Biochemist: The target is phosphoribosyl-ATP pyrophosphatase from Methylibium petroleiphilum: MSGDDTLARLAAVIESRRGGDPEASYVARLFHKGTDAILKKVGEEATEFVMAAKDGDRPKIVAEAADLWFHAMVALAHFGLTPAQVLAELERREGQSGLEEFALRKVRGREAESTKESGP

The starting binder is a nanobody: EVQLVESGGGLVQAGGSLRLFCAASGFTVSRYAMAWLRQAPGKRREWVATIFRDGDTFYADSVKDRFTISRDNAKNTVSLQMNSLKPEDTAIYFCARGNIYGDFSDVSSYDYWGQGTQVTVSS

Computed backbone of the complex, before any changes:
């Protein structure tokens, strides 16, 4: 079972709570409260993650990381964005870095071959 | 193994107060959304109150300002203080562990339930 499937399912659930009853759904309440409330939760969960890591509480580290990811996904949805877009950006950076490095090796190799061939 | 055990139910006069307790084992209550729901005879199970991991609380309109949900992390318990009780509050009260993805009123939002404790409010 792919982690991408889980993020997609969570994103769909989060989006389904947009415009919902803020007294009947936590996510609906966050959307109702707006940007500052959502971003505050992201910061709080990031802090809880750091504190769990400093405590060495391995189960809590995972739990706080999941909470941080969840609230970041709420923030993304608030701005009309998706976790798939974040994954695509990460893949782009991985590919771009590899393509840039590959391209640099080719340029350096061509320069070295050209120098040897044009040299005496 | 996850278990939820409710206690504190009983018979109380209208206008009176009662405090329910939910003892949790197999997980840490502060890491989940915890809720109270109730079921009156012949009726559907209805959401009463929820406390989130960060301590935020949510209440059904019918109990707002009369009931208070709270949590004791050291004892791993959730409680429901019920004041100004009315005959329509008569029900079996259930403690439940929820997820933050679902609506509070949707019983499918809860993955574990206690056996319930009876609250009877006489007029």
């Amino acid at each position: 079972m792919s982690g991408d499937d889980t993020l997609a399912r969570l994103a769909a659930v989060i989006e389904s709570r947009r415009g919902g009853d803020p007294e009947a759904s936590y996510v609906a309440r966050l959307f109702h409260k707006g940007t500052d409330a959502i971003l505050k939760k992201v910061g709080e969960e990031a802090t809880e993650f750091v504190m769990a890591a400093k405590d060495g509480d391995r189960p809590k580290i995972v739990a706080e990381a999941a909470d941080l990811w969840f609230h970041a996904m709420v923030a993304l949805a608030h701005f009309g964005l998706t976790p798939a877009q974040v994954l695509a950006e990460l893949e782009r950076r991985e590919g771009q870095s590899g393509l840039e490095e590959f391209a640099l090796r080719k340029v350096r190799g061509r320069e070295a071959e050209s120098t040897k061939e044009s040299g005496p | 193994e996850v278990q939820l055990v409710e206690s504190g139910g009983g018979l109380v006069q209208a206008g009176g107060s009662l405090r329910l307790f939910c003892a949790a084992s197999g997980f840490t209550v502060s890491r989940y959304a915890m809720a109270w729901l109730r079921q009156a005879p012949g009726k559907r199970r209805e959401w009463v109150a929820t406390i989130f991991r960060d301590g935020d609380t949510f209440y059904a309109d019918s109990v707002k300002d009369r009931f208070t949900i709270s949590r004791d992390n050291a004892k791993n318990t959730v409680s429901l203080q019920m004041n100004s009780l009315k005959p329509e509050d008569t029900a079996i009260y259930f403690c439940a562990r929820g997820n933050i993805y679902g609506d509070f009123s949707d019983v499918s939002s809860y993955d574990y339930w206690g056996q319930g404790t009876q609250v009877t409010v006489s007029s």

Where do they meet?

Structural biologist: On target helices and a loop spanning P22 to S25. Numbering runs sequentially along each chain, without an antibody scheme. The binder's CDR3 lies against target L10, R17, Y26, F70 and that loop. Its CDR2 meets target Y26 and R29 and forms salt bridges with K41, E45 and D67. All structures and binding changes here are computed predictions, not observations.

Biochemist: In the model, does D103M in CDR3 tighten or loosen the complex?

Structural biologist: It tightens the modelled complex and becomes the current lead. Aspartate forms a salt bridge with target R17. Methionine gives that up but still rests against R17 and also reaches target A24, suggesting that nonpolar contact is worth more here than the charge pair.

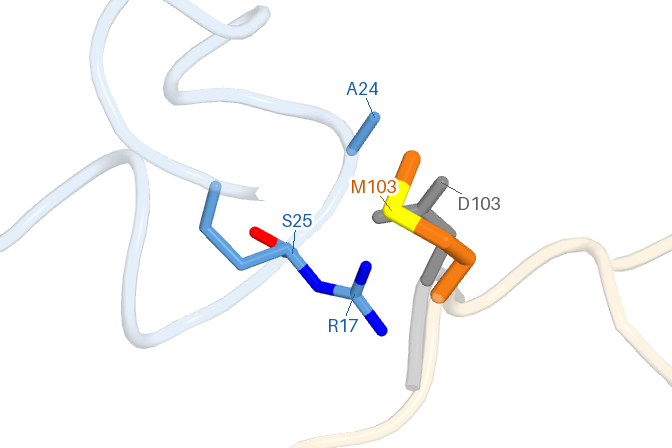
D103M beside target R17, A24 and S25, with the old side chain gray, the new one orange and target residues blue. Only one of the repeated predictions is pictured each time, with dashes for its possible hydrogen bonds; the text goes by what most predictions agree on, which may be fewer bonds.

Biochemist: Should F58L/Y101L be considered a gain-of-binding variant?

Structural biologist: No, predicted binding falls sharply. In the lead, binder F58 lies against target Y26 and R29, while binder Y101 touches target L10 and F70 and makes a backbone hydrogen bond with R17. The variant cannot be placed reliably, and neither substitution can be blamed alone.

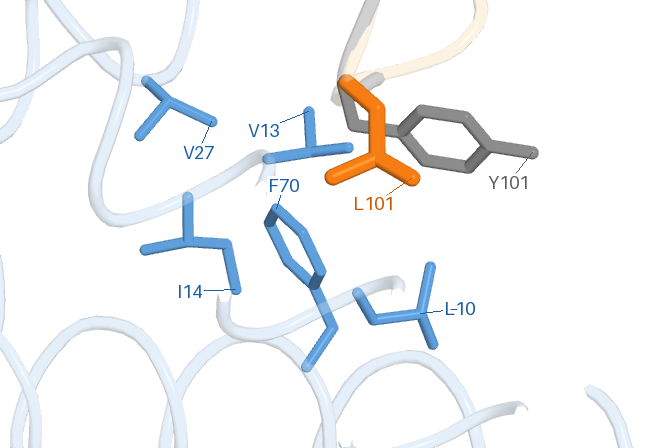
Y101L with target L10, V13, I14, V27 and F70.

Biochemist: Would F52Y, in CDR2, make a stronger or weaker candidate?

Structural biologist: Neither; it seems equivalent in the model, so F52 stays. Either ring sits against target Y26, and the added hydroxyl finds no evident partner. A salt bridge appears between binder R31 and target E64 without a clear benefit.

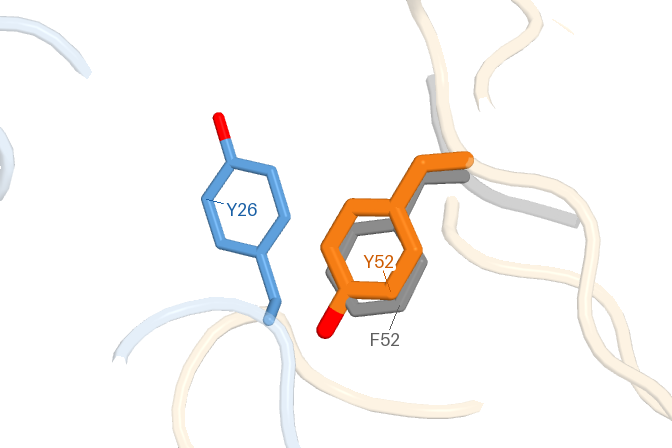
F52Y next to target Y26.

Biochemist: Suppose F104N were introduced into CDR3. What would happen to binding?

Structural biologist: It is predicted to weaken. Phenylalanine spreads across target E23, A24, S25 and Y26. Asparagine keeps the backbone-to-backbone hydrogen bond with A24 but touches only that residue. A small polar amide may be a poor cover for this loop.

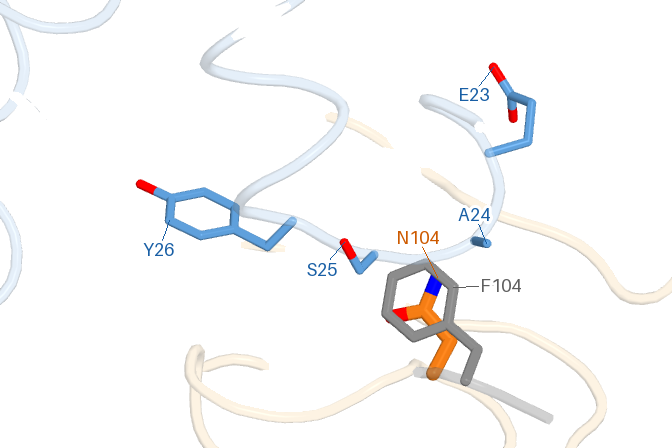
F104N alongside target E23, A24, S25 and Y26.

Biochemist: Does R53H/Y101L tighten or loosen the modelled complex?

Structural biologist: It loosens it greatly, leaving no dependable arrangement. Binder R53 in the lead pairs with target E45, E64 and D67, which a shorter, mostly neutral histidine would struggle to do. But both variants containing Y101L fare badly, so the leucine may also be responsible.

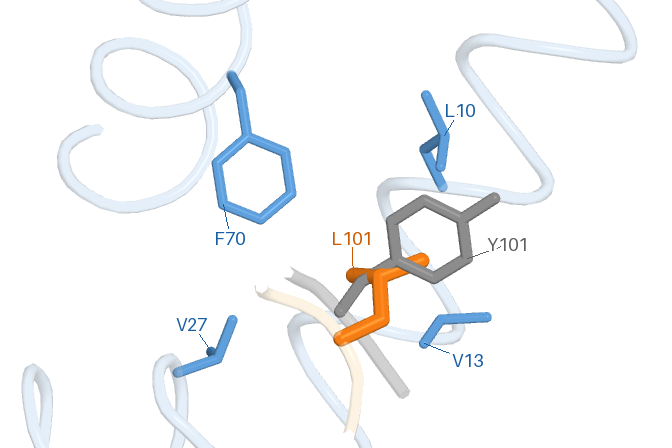
Y101L among target L10, V13, V27 and F70.

Biochemist: Does F58I count as a gain-of-binding variant?

Structural biologist: No, it is predicted to be neutral and is not kept. Isoleucine holds on to target R29 and trades Y26 for E23, while binder D61 comes near the like-charged target E23. An aromatic ring appears dispensable at this CDR2 position.

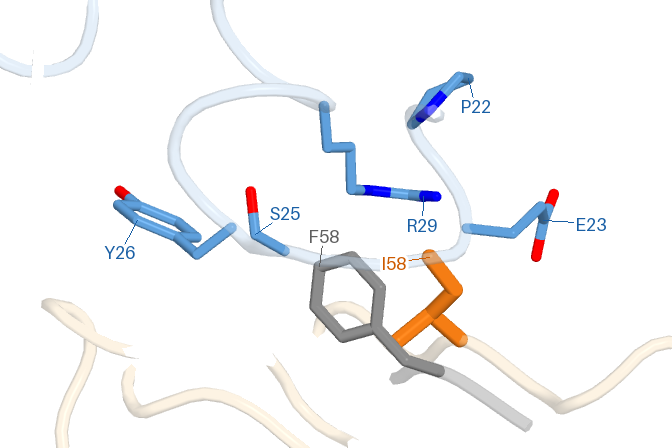
F58I with target P22, E23, S25, Y26 and R29.

Biochemist: Would R53E be a stronger or weaker candidate?

Structural biologist: Weaker, the prediction suggests. The salt bridges to target E45, E64 and D67 vanish, and glutamate, plausibly repelled by those acids, only grazes target Y26 and K41. Binder D54, T57 and F58 lose their respective contacts with target K41, R29 and Y26. Binder R31 picks up target E45, E48 and E64, apparently without making up the loss.

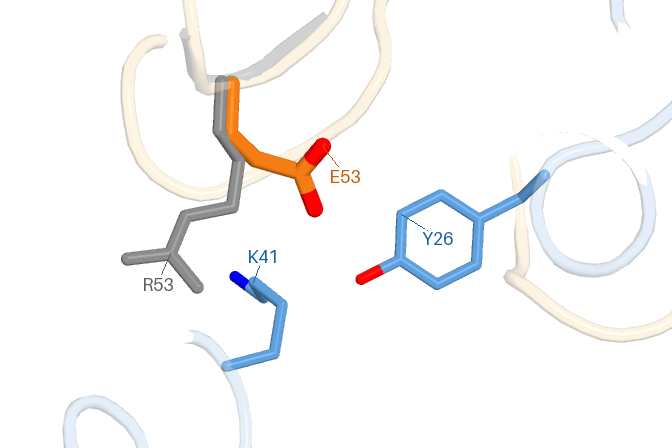
R53E near target Y26 and K41, with the old binder laid onto the new pose.

Biochemist: Suppose G102Y were introduced. How would binding respond?

Structural biologist: It would be expected to weaken severely. Binder G102 only brushes target R17 and S25, and with tyrosine the model finds no convincing placement. There may be no room for a ring, or CDR3 may need a backbone shape that glycine adopts easily.

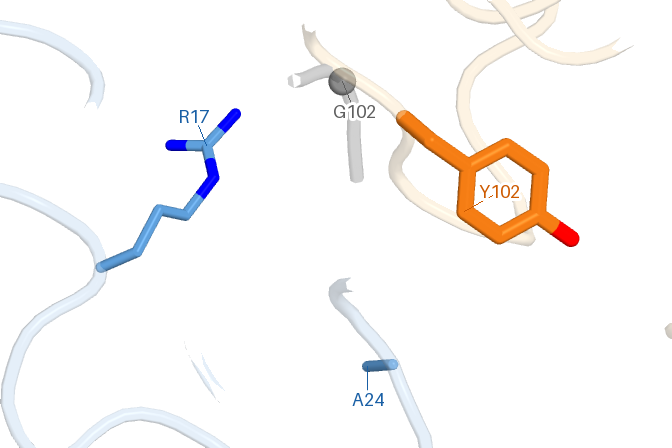
G102Y beside target R17 and A24.

Biochemist: Is the modelled complex tighter or looser with Y101K/M103D?

Structural biologist: Far looser, with no trustworthy pose. Aspartate undoes the earlier gain beside target R17 and A24, but the starting binder docks with that same aspartate. Suspicion therefore falls on lysine, which would bring a charge against nonpolar target L10 and F70.

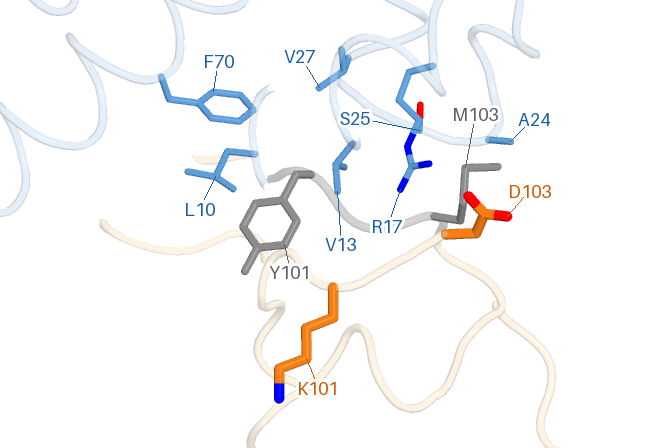
Y101K/M103D laid onto the earlier design's pose, with target residues including L10, R17, A24 and F70.

Biochemist: Should F58E be considered a gain of binding?

Structural biologist: No, it brings a large predicted loss. The ring against target Y26 and R29 is gone, and the binder's position becomes uncertain. Although R29 could offer a salt bridge, target E23 is also close, so charge repulsion may explain why glutamate fares so much worse than isoleucine.

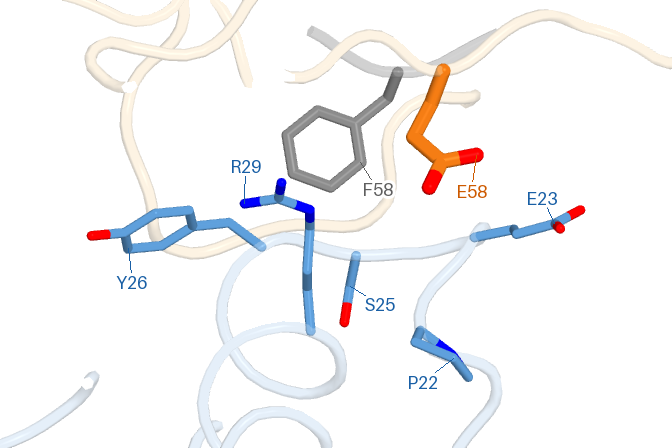
F58E amid target P22, E23, S25, Y26 and R29.

Biochemist: Is Y101M a stronger or weaker candidate?

Structural biologist: Weaker, by prediction. Methionine preserves the contacts with target L10 and F70 and the backbone hydrogen bond with R17, and even adds V13. The contacts do not explain the decline.

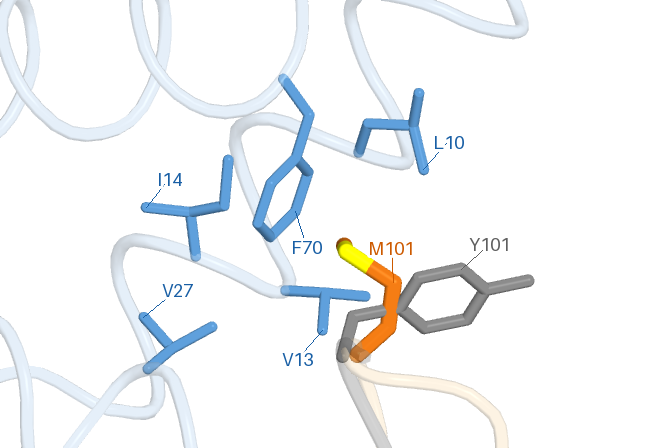
Y101M with target L10, V13, I14, V27 and F70.

Biochemist: What would happen to binding with F58S/G102S?

Structural biologist: It would probably drop steeply, as the model settles on no reliable complex. One serine removes the ring beside target Y26 and R29, and the other replaces the glycine near target R17 and S25. This fits a need for glycine, but the effects cannot be separated.

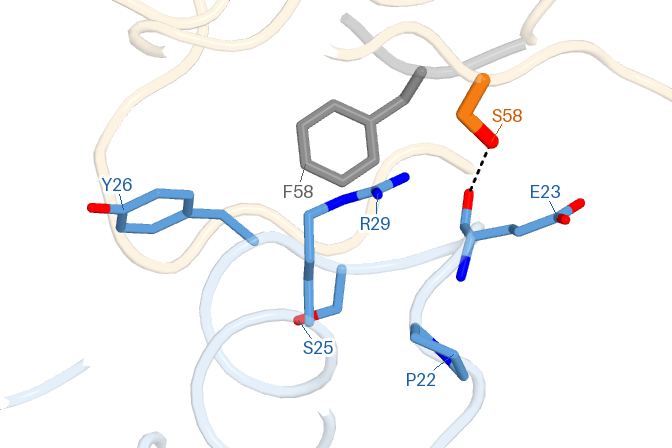
F58S near target P22, E23, S25, Y26 and R29.

Biochemist: Does R53Q/I100F tighten or loosen the complex?

Structural biologist: It tightens it in the model, and both substitutions join M103 in the current lead. Binder I100 touches only target F70 in the previous lead, whereas phenylalanine reaches Y26, D67, F70 and H71. Binder Q53 gives up arginine's salt bridges and rests on target Y26.

The pose shifts, with binder R31 engaging target E45 and E48, while binder D54, T57 and F58 let go of target K41, R29 and Y26, respectively. The larger ring plausibly fills an aromatic recess as R31 takes over the acidic patch, though neither substitution can be credited alone.

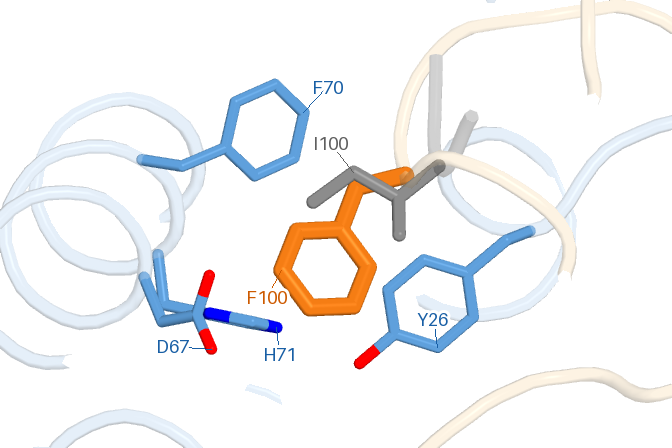
I100F among target Y26, D67, F70 and H71.

Biochemist: Is F58N a gain-of-binding variant on this lead?

Structural biologist: No, computed binding is about level, so F58 remains. In this pose phenylalanine touches just target E23. Asparagine does too, adding a hydrogen bond to its backbone, while binder F104 regains target Y26. An uncharged polar residue seems acceptable here.

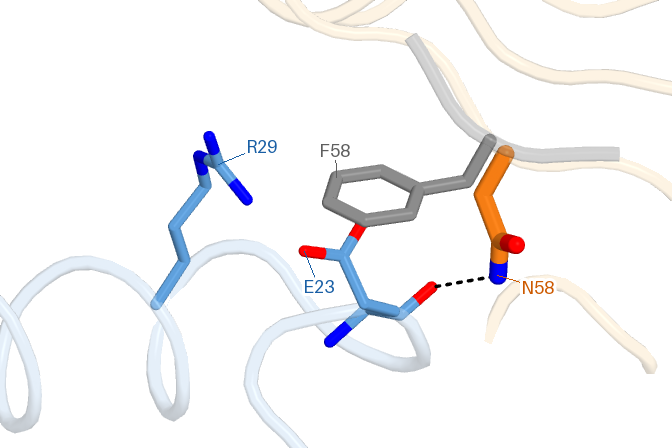
F58N beside target E23 and R29.

Biochemist: Would Y101Q make a stronger or weaker candidate?

Structural biologist: Stronger, it seems from the model, and it is carried into the current lead. Like tyrosine, glutamine contacts target L10, V13 and F70 and makes the backbone hydrogen bond with R17. These unchanged contacts leave the gain unexplained. The methionine variant belongs to the earlier pose, so it offers no direct comparison.

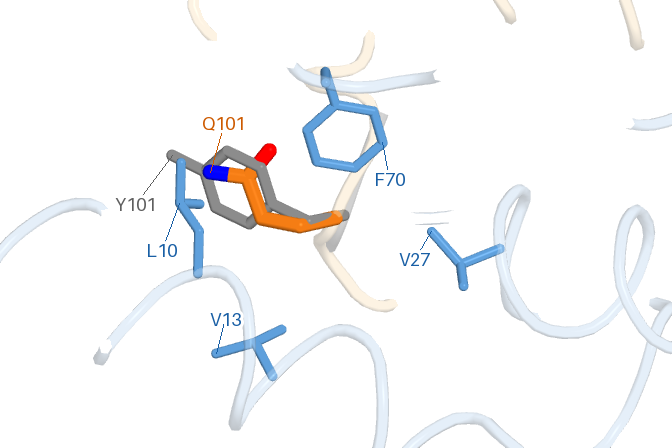
Y101Q with target L10, V13, V27 and F70.

Biochemist: Suppose F52W were introduced. What would binding do?

Structural biologist: It is predicted to weaken greatly. Tryptophan keeps phenylalanine's contacts with target Y26 and R29 and adds S25, but binder Q101 loses target V13. Since tyrosine is tolerated in the earlier lead, the bulkier double ring may be nudging the neighbouring CDR3 out of place.

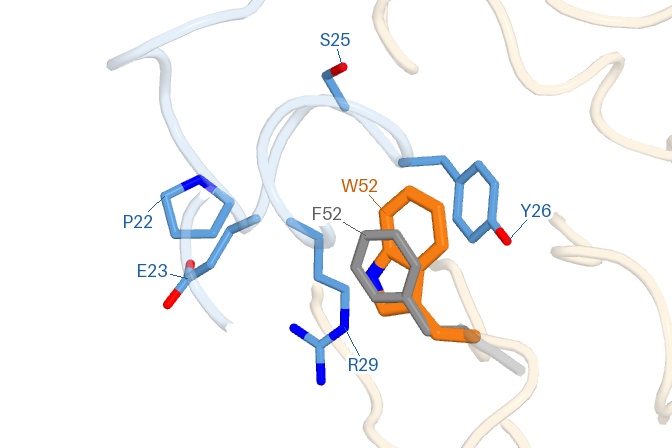
F52W against target P22, E23, S25, Y26 and R29.

Biochemist: Does F104V tighten or loosen the modelled complex?

Structural biologist: It tightens it and becomes the current lead. In the shifted pose, phenylalanine touches only target A24, and valine preserves both that contact and the backbone hydrogen bond. Elsewhere, binder D54 gains target K33 and binder F58 regains target R29. A compact nonpolar side chain may now suffice, whereas the unfavorable asparagine is polar and replaces a ring that covers more of the loop.

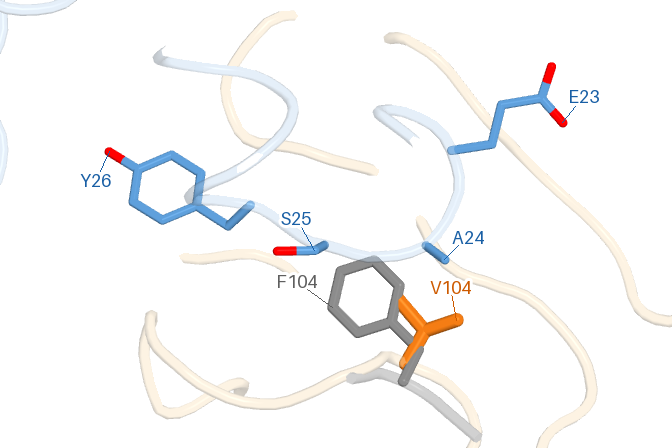
F104V alongside target E23, A24, S25 and Y26.

Biochemist: Which design is best overall?

Structural biologist: The one carrying R53Q/I100F/Y101Q/D103M/F104V, which has a confidently modelled interface and is predicted to bind far better than the start: EVQLVESGGGLVQAGGSLRLFCAASGFTVSRYAMAWLRQAPGKRREWVATIFQDGDTFYADSVKDRFTISRDNAKNTVSLQMNSLKPEDTAIYFCARGNFQGMVSDVSSYDYWGQGTQVTVSS

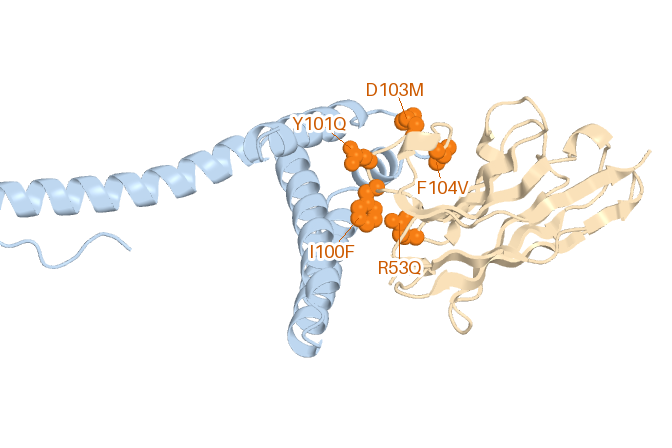
The whole final complex, with the target pale blue, the binder pale orange and side chains that differ from the start as orange spheres.

Biochemist: What does this target want from a binder?

Structural biologist: The predictions favor an uncharged CDR3 stretch from 100 to 104. Binder F100, introduced together with Q53, sits among target Y26, D67, F70 and H71. Binder Q101 lies against target L10 and F70 with a backbone hydrogen bond to R17, and G102 is best left as glycine. Nonpolar M103 and V104 cover target R17 and A24, with V104 bonding to the A24 backbone.

Around that core, the favored design sets binder F52 and Q53 against target Y26 and matches charges. In CDR1, R31 pairs with target E45, E48, E64 and D67, and Y32 hydrogen-bonds to target D67. In CDR2, D54 pairs with target R29 and K33, and D56 with R29. Binder position 58 is more permissive, accepting phenylalanine, isoleucine or asparagine.

The predictions disfavor tryptophan at 52, glutamate at 53 or 58, methionine and probably lysine at 101, tyrosine at 102 and asparagine at 104. Leucine at 101 and serine at 102 are suspect, though seen only alongside other substitutions. Each preference belongs to the pose in which it appears, and touching more target residues does not by itself mean better predicted binding.